# Reading a nanobody's interface with rhodocoxin

The surface of rhodocoxin that this nanobody covers is built from beta strands and neighbouring loops, with hydrophobic side chains lying among charged ones.

Target sequence: MPGVTVILREGEAVAVEAEIGVSMMEAIRNAGIDEVVALCGGSCSCATCHVFVEEGAEALPEMGADEADMLECSLYRQPNSRLSCQLPVTAATAGLVVRIAPEE

Starting nanobody: EVQLVESGGGLVQPGGSLTLSCAASGFTGRVLEDAWYRQAPGKKRELVAGIYSDGSILYDDSVKGRFTISRDNAKNSVYLQMNSLRAEDTAVYYCARLDRLPSGLVEFVWGQGTLVTVSS

The predicted pose of the binder on its target:
């Protein structure tokens, strides 16, 4: 299982062993990290799964139009913003570092 | 060996200014993030400002326009300029660095904190 590092809002780095085939949002929630709320369940209709990609972005798919639209409404949008529900876990995501965005 | 040391905290009146400094030493890995966090009594520790390896900067909404984070790589130091201070900014301020070690391990290192009290 590829390892991903998740930075919590309180500043803790948590190593997550993520199952290939789930979304990064699912991997984070399955690890017991409830700071990612996922109100829309990953349908890309909210931004509660917003993360910043601090390292490993080259392994991630390009941002789609729906994702970009949702992030434009975020108070904390940054160039490295992604919605974790749109990020698949693959072998290439080993070593990914993401930070959970502040609560809006 | 690995160490972050904060300085510059103190008592200041509302509307005042302080500059916090953080000196880093002993780090051997790749710096992914330098950040300031704060913790007020009875509250969770929260991010105040972060500066990332690509140079991008994030501020908590409550401090935007009043606080400025900066980094001096030659001095291995991180700063937080705090202007227009308010009573709600009273907290212990912590410097933190996210480091990727040569082993590949990613870890946060924390300073001991410096107290900022905003009171008339």
């Amino acid at each position: 299982m590829p390892g991903v590092t998740v930075i919590l809002r309180e500043g803790e780095a948590v190593a997550v062993e993520a199952e290939i085939g789930v979304s990064m949002m699912e991997a984070i929630r399955n690890a017991g990290i409830d700071e990612v709320v996922a109100l829309c369940g990953g349908s890309c209709s909210c931004a509660t799964c917003h993360v910043f990609v601090e390292e490993g972005a080259e392994a991630l798919p390009e941002m789609g139009a729906d994702e970009a639209d949702m992030l434009e409404c975020s108070l904390y949008r940054q160039p490295n913003s992604r919605l974790s529900c749109q990020l698949p876990v693959t072998a290439a995501t080993a070593g990914l570092v993401v930070r959970i965005a502040p609560e809006e | 060996e690995v160490q972050l040391v904060e300085s510059g905290g103190g008592l200041v009146q509302p509307g005042g200014s302080l500059t916090l400094s953080c000196a880093a030493s002993g780090f051997t890995g790749r710096v992914l993030e330098d950040a300031w966090y704060r913790q007020a009594p009875g509250k969770k520790r929260e991010l105040v400002a972060g500066i990332y390896s690509d140079g991008s900067i994030l501020y908590d909404d409550s401090v935007k326009g009043r606080f400025t984070i900066s980094r001096d790589n030659a001095k291995n130091s991180v700063y937080l300029q705090m202007n227009s201070l308010r009573a709600e900014d009273t907290a212990v301020y912590y410097c933190a660095r996210l480091d990727r070690l040569p082993s590949g391990l990613v870890e946060f290192v924390w300073g001991q904190g410096t107290l900022v009290t905003v009171s008339s």

Residues are numbered sequentially along each chain, not by an antibody scheme. All structures and binding effects here are model predictions, and experiments might show something different. Each trial changes the best design so far, called the reference, which stays in place unless a variant improves on it.

## L58H + L98F

Would the L58H + L98F variant bind less well than the starting design? Yes, far less well, by prediction.

In the binder, L58 of CDR2 rests against target F52, Y76, Q78 and P102, while L98 of CDR3 meets target I7. The variant cannot be placed reliably. Histidine may be too polar for its patch, or phenylalanine too bulky, but this trial cannot separate them.

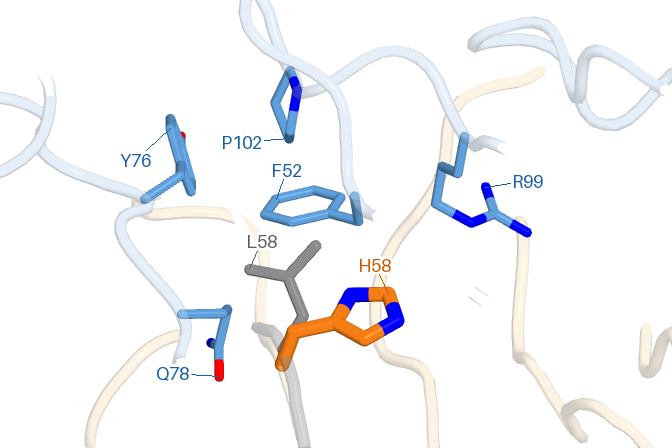
L58H laid onto the earlier pose near target F52, Y76 and Q78, with the old side chain gray, the new one orange and target residues blue. Dashes in these pictures mark polar contacts in a single prediction; a bond that most other predictions lack is treated as absent in the text.

## Y52R

Does Y52R compromise recognition of the target? Yes, predicted recognition suffers badly.

The CDR2 tyrosine lies against target E54 and R99, and with arginine no dependable pose emerges. A long, charged side chain may fit poorly beside this pair of opposite charges.

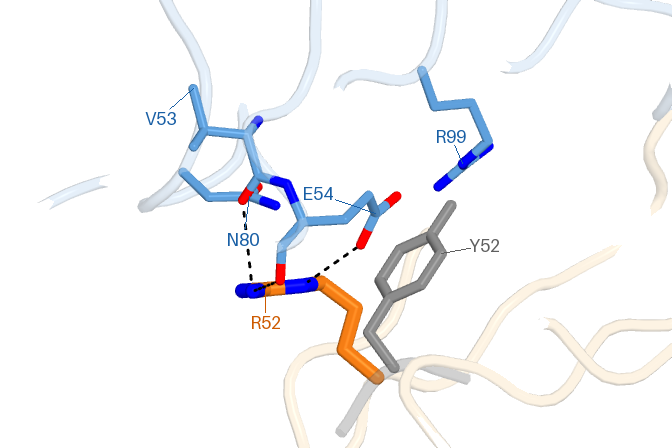
Y52R beside target E54, N80 and R99.

## V106A

What happens to binding if we go with V106A? It is predicted to stay roughly unchanged, so the change is set aside.

Both residues touch target T5 from CDR3, and alanine adds a backbone hydrogen bond to it. Elsewhere, gains and losses may cancel: binder L105 reaches target G3 and V4, for example, while binder L32 leaves target V97.

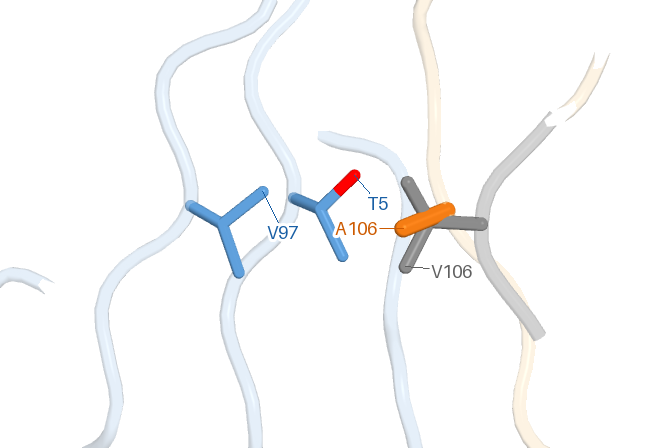
V106A near target T5 and V97.

## L32I + V106A

Would L32I + V106A bind less well than the reference? No, it is predicted to bind better, and both changes carry forward.

In CDR1, residue 32 moves from target V97 to E55. Binder A106 again hydrogen-bonds to target T5, and binder Y52 gains a hydrogen bond to target N80. Since V106A alone made little difference, the benefit probably comes from the reshaped side chain at 32, alone or together with alanine.

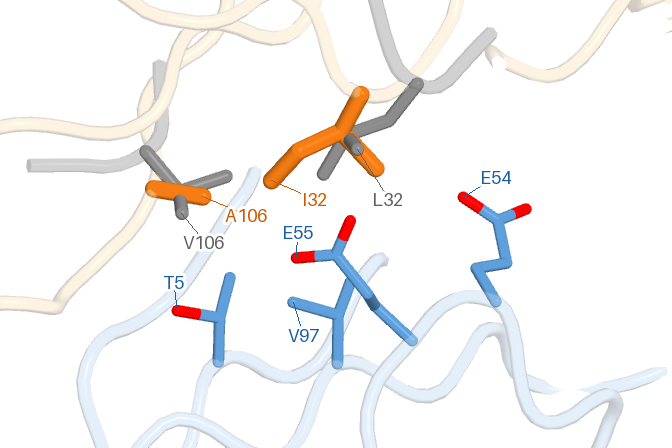
L32I + V106A with target T5, E54, E55 and V97.

## L58V

Does L58V compromise recognition? Yes, modelled binding weakens.

Leucine spans target F52 and Q78, whereas valine reaches only Q78. One carbon shorter, it appears to give up useful hydrophobic contact with the aromatic ring.

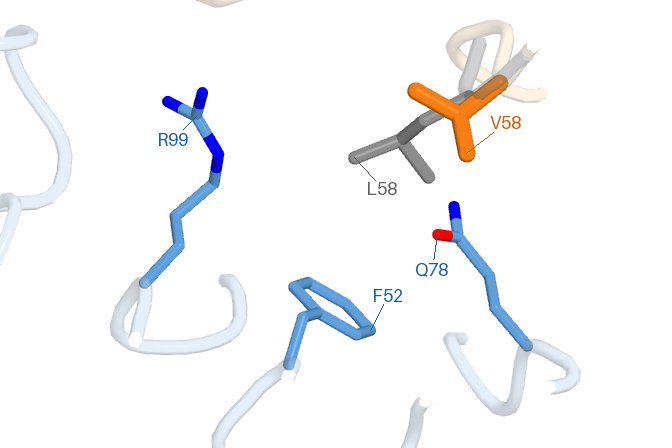
L58V beside target F52, Q78 and R99.

## E33S

What happens to binding with E33S? It gets weaker in the prediction.

This CDR1 glutamate forms a salt bridge with target R99, despite sitting near the like-charged target E54. Serine loses the bridge and only grazes E54. The nanobody also shifts, and its framework residues Y37, K44 and R45 lose contacts at target E10 and G11, which may account for part of the cost.

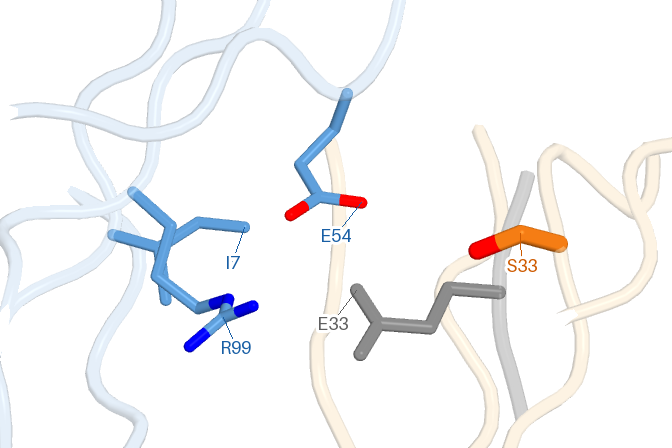
E33S with target I7, E54 and R99.

## R100L

Would the R100L variant bind less well than the reference? Yes, predicted binding is far weaker.

The CDR3 arginine makes a salt bridge with target E55 and a hydrogen bond to the backbone of target G95. Leucine's side chain can do neither, and the variant finds no convincing position on the target.

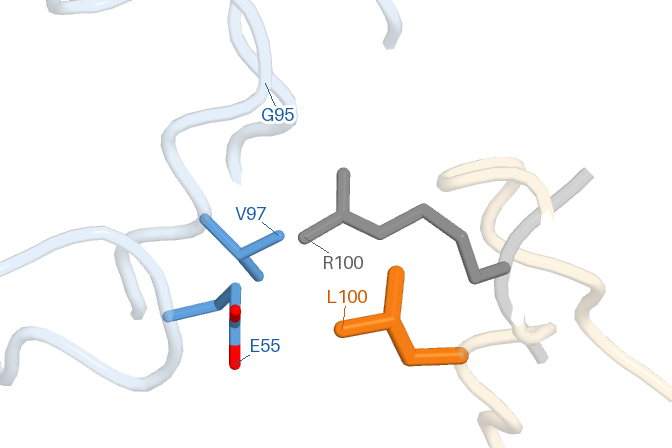
R100L near target E55, G95 and V97.

## Y52N + A106I

Does Y52N + A106I compromise recognition? Yes, severely, according to the model.

In the reference, binder Y52 hydrogen-bonds to target E54 and N80, and binder A106 sits against target T5. The variant's placement is uncertain. Asparagine may lack the reach, or isoleucine may crowd the target strand, and either could be responsible.

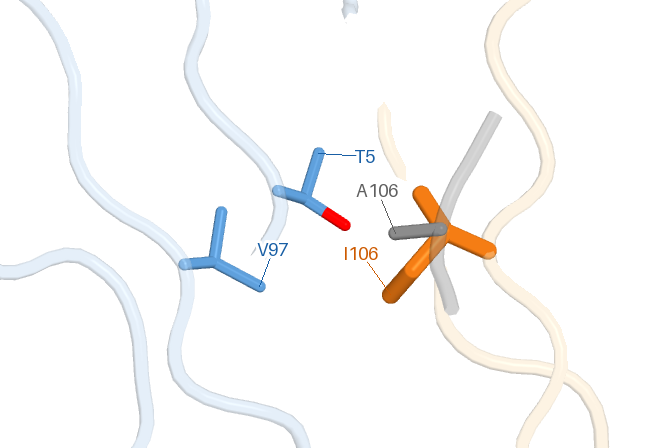
A106I near target T5 and V97.

## Y52T + F108L

What happens if we go with Y52T + F108L? Very little: expected binding is about the same, and neither change is kept.

Threonine still touches target E54 but loses the tyrosine's hydrogen bonds. In CDR3, residue 108 trades target I7 and G11 for E12 and A13, while binder L98 takes up contact with I7. Such rearrangements may compensate, so tyrosine at 52 is dispensable in at least this combination.

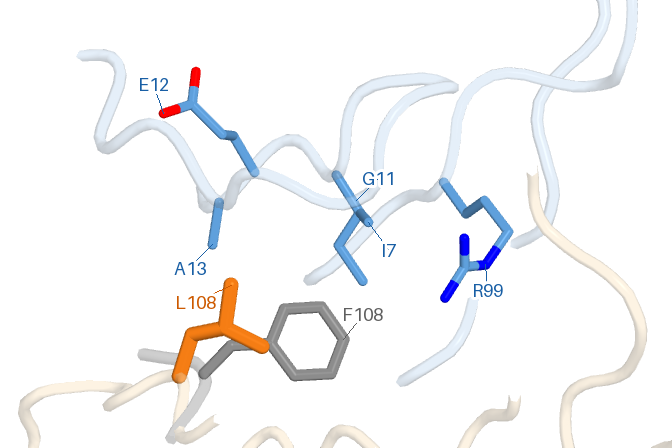
F108L among target I7, G11, E12 and A13.

## F108W

Would F108W bind less well than the reference? Yes, the prediction is weaker binding.

Phenylalanine lies against target I7 and G11. Tryptophan keeps I7, reaches target A13 and hydrogen-bonds to the G11 backbone. These contacts do not explain the loss, a reminder that an added hydrogen bond guarantees nothing.

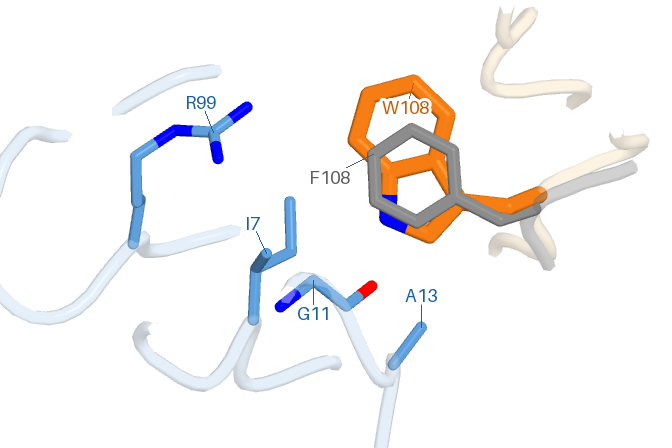
F108W among target I7, G11 and A13.

## L105S

Does L105S compromise recognition? No, predicted recognition is essentially unaffected, and the reference stays.

The CDR3 leucine touches target G3 and V4, while serine makes no lasting contact. The backbone hydrogen bond from binder A106 to target T5 also disappears, suggesting that this part of the interface contributes little.

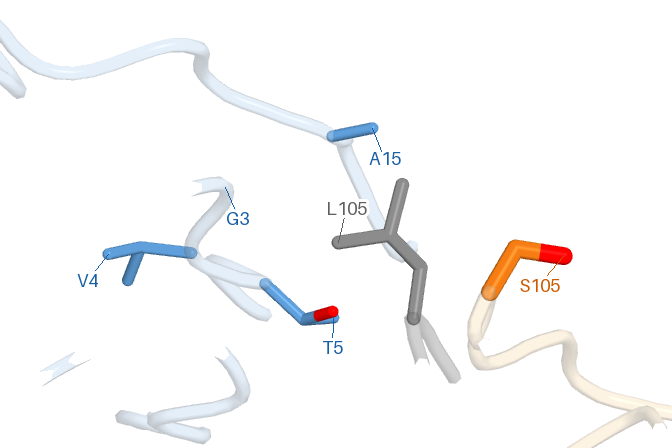
L105S near target G3, V4, T5 and A15.

## R100N

What happens to binding with R100N? In the model, it gets much weaker.

The arginine's links to target E55 and G95 give way to a complex with no trustworthy arrangement. Asparagine is polar, but short and neutral. Taken with R100L, this suggests that the position needs arginine's charge, its reach, or both.

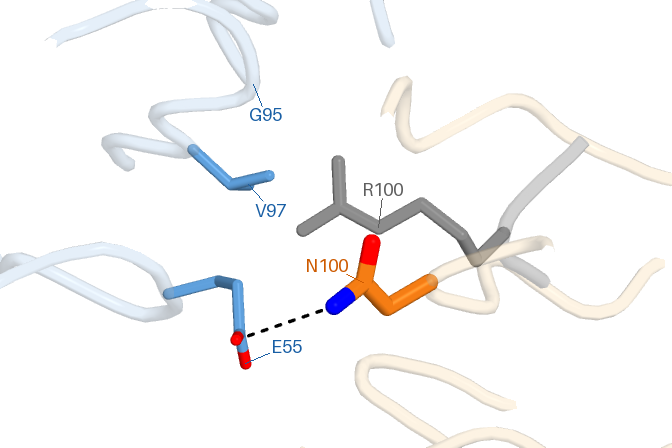
R100N near target E55, G95 and V97.

## R30K + Y52E

Would R30K + Y52E bind less well than the reference? Yes, it is expected to bind far less well.

In CDR1, R30 forms a salt bridge with target E55, while binder Y52 hydrogen-bonds to target E54 and N80. The variant has no reliable pose. Lysine keeps the charge but alters its geometry, and glutamate may repel target E54. We cannot tell which matters more.

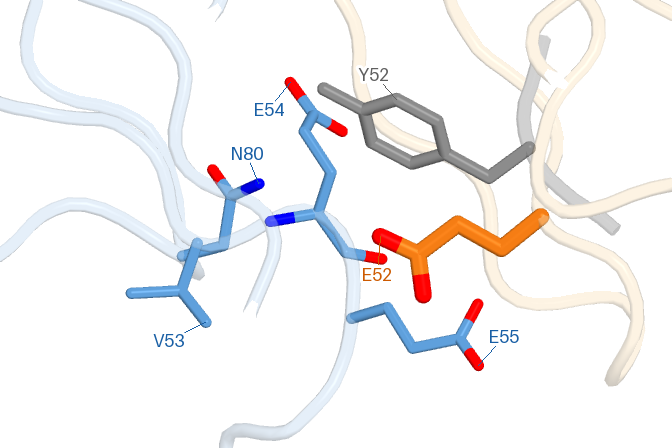
Y52E beside target E54, E55 and N80.

## E33D + L105I

Does E33D + L105I compromise recognition? Yes, computed binding falls sharply.

Binder E33 pairs with target R99 and binder L105 touches target G3 and V4, but the variant cannot be positioned with confidence. The shorter aspartate might miss R99 while still repelling target E54. Tolerance of L105S points toward E33D, although a branched isoleucine could cause trouble of its own.

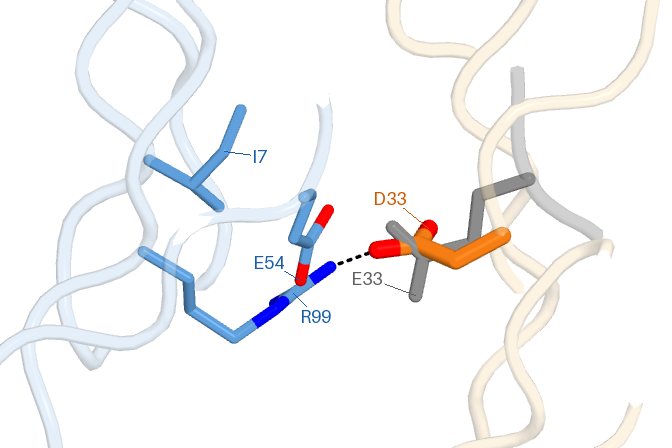
E33D with target I7, E54 and R99.

## S53E

What happens to binding if we go with S53E? It is predicted to improve, and S53E joins the reference.

The CDR2 serine has no persistent contact with the target. Glutamate lands near target E55, where we would ordinarily expect repulsion, so the contacts leave this gain unexplained.

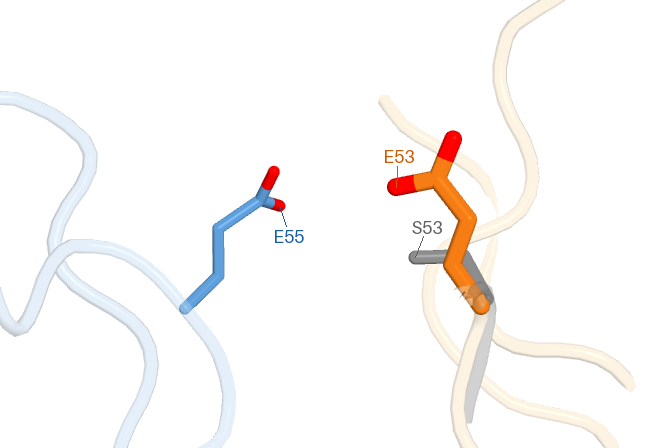
S53E near target E55.

## L58V in the presence of S53E

Would L58V bind less well than this updated reference? Yes, far less well, by prediction.

Leucine still rests on target F52 and Q78, and this time the valine variant has no credible placement. Both trials suggest that the patch rewards leucine's reach and shape.

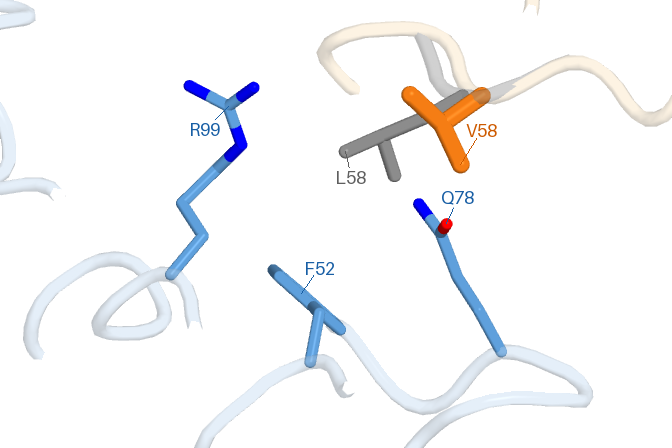
L58V with target F52, Q78 and R99.

## D99I

Does D99I compromise recognition? No, predicted recognition improves, and the change carries forward.

Neither residue at this CDR3 position touches the target steadily. However, binder L98 now meets target I7, and binder L105 reaches target A15. The effect is probably indirect, perhaps through the shape of the loop.

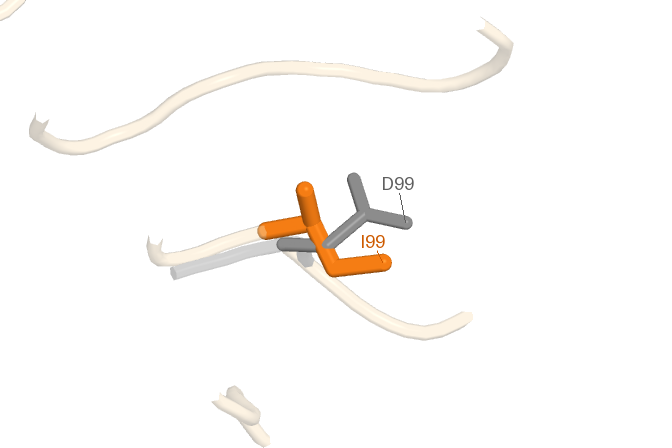
D99I, with no target residue close enough to be drawn.

## R30L + Y52N

What happens with R30L + Y52N? Modelled binding gets much weaker.

Leucine loses the salt bridge to target E55 and finds no steady replacement. Asparagine keeps a hydrogen bond to target E54, but loses the tyrosine's close packing there and its bond to target N80. The nanobody also shifts, and the cost cannot be assigned to either change alone.

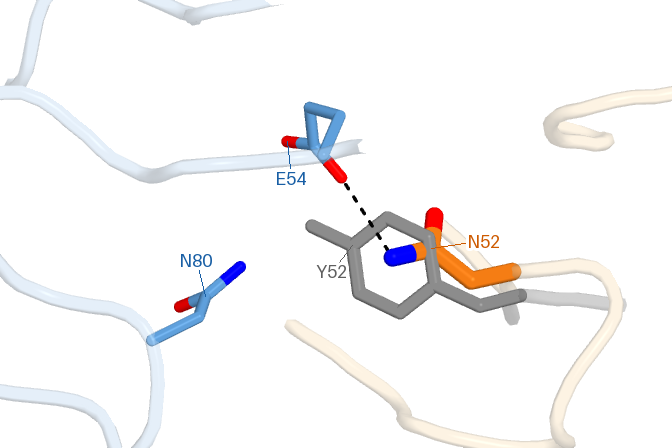
Y52N beside target E54 and N80.

## E33S in the presence of S53E + D99I

Would E33S bind less well than the present reference? No, it is predicted to bind about as well, and the reference keeps E33.

Serine again gives up the salt bridge to target R99, along with the like-charge encounter with target E54. This time the framework contacts at target E10 and G11 survive, and binder E53 no longer sits near target E55. The bridge's value seems to depend on the rest of the design.

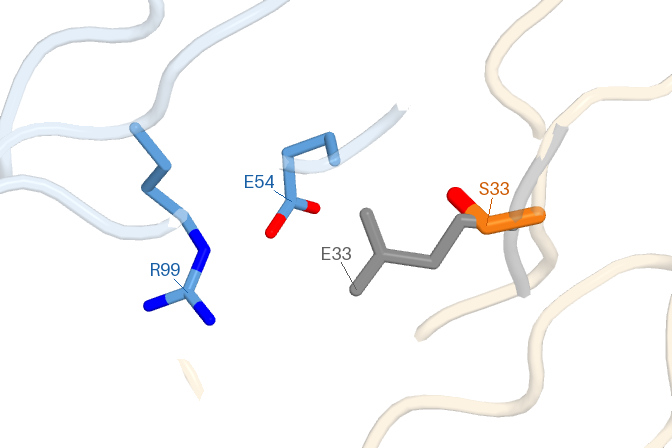
E33S beside target E54 and R99.

## What the target asks of a binder

The best design carries L32I + S53E + D99I + V106A and is predicted to bind far better than the start, with a confidently modelled interface.

Final sequence: EVQLVESGGGLVQPGGSLTLSCAASGFTGRVIEDAWYRQAPGKKRELVAGIYEDGSILYDDSVKGRFTISRDNAKNSVYLQMNSLRAEDTAVYYCARLIRLPSGLAEFVWGQGTLVTVSS

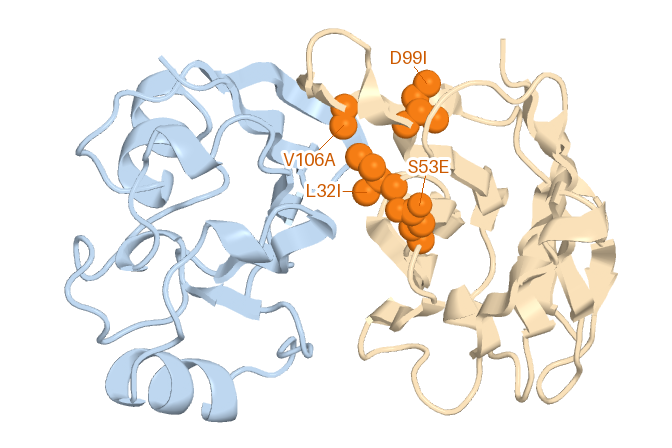
The final complex, with the target pale blue, the binder pale orange and side chains that differ from the start as orange spheres.

The predictions most clearly favor arginine at binder position 100, facing target E55 and G95, and leucine at 58, against target F52 and Q78. They also support tyrosine at 52, beside target E54 and N80, although threonine is tolerated alongside F108L. Arginine at 30 looks useful against target E55, but it is changed only in pairs.

Elsewhere on the binder, they favor isoleucine at 32 with alanine at 106, and phenylalanine over tryptophan at 108. Glutamate at 53 and isoleucine at 99 help without an evident attraction to the target. Glutamate at 33 matters in one background and little in another, while 105 tolerates serine.

What the predictions discourage is a shorter, neutral residue at 100, valine at 58 and arginine at 52. Even conservative changes can be costly on this surface, so each is best judged in the design that will carry it.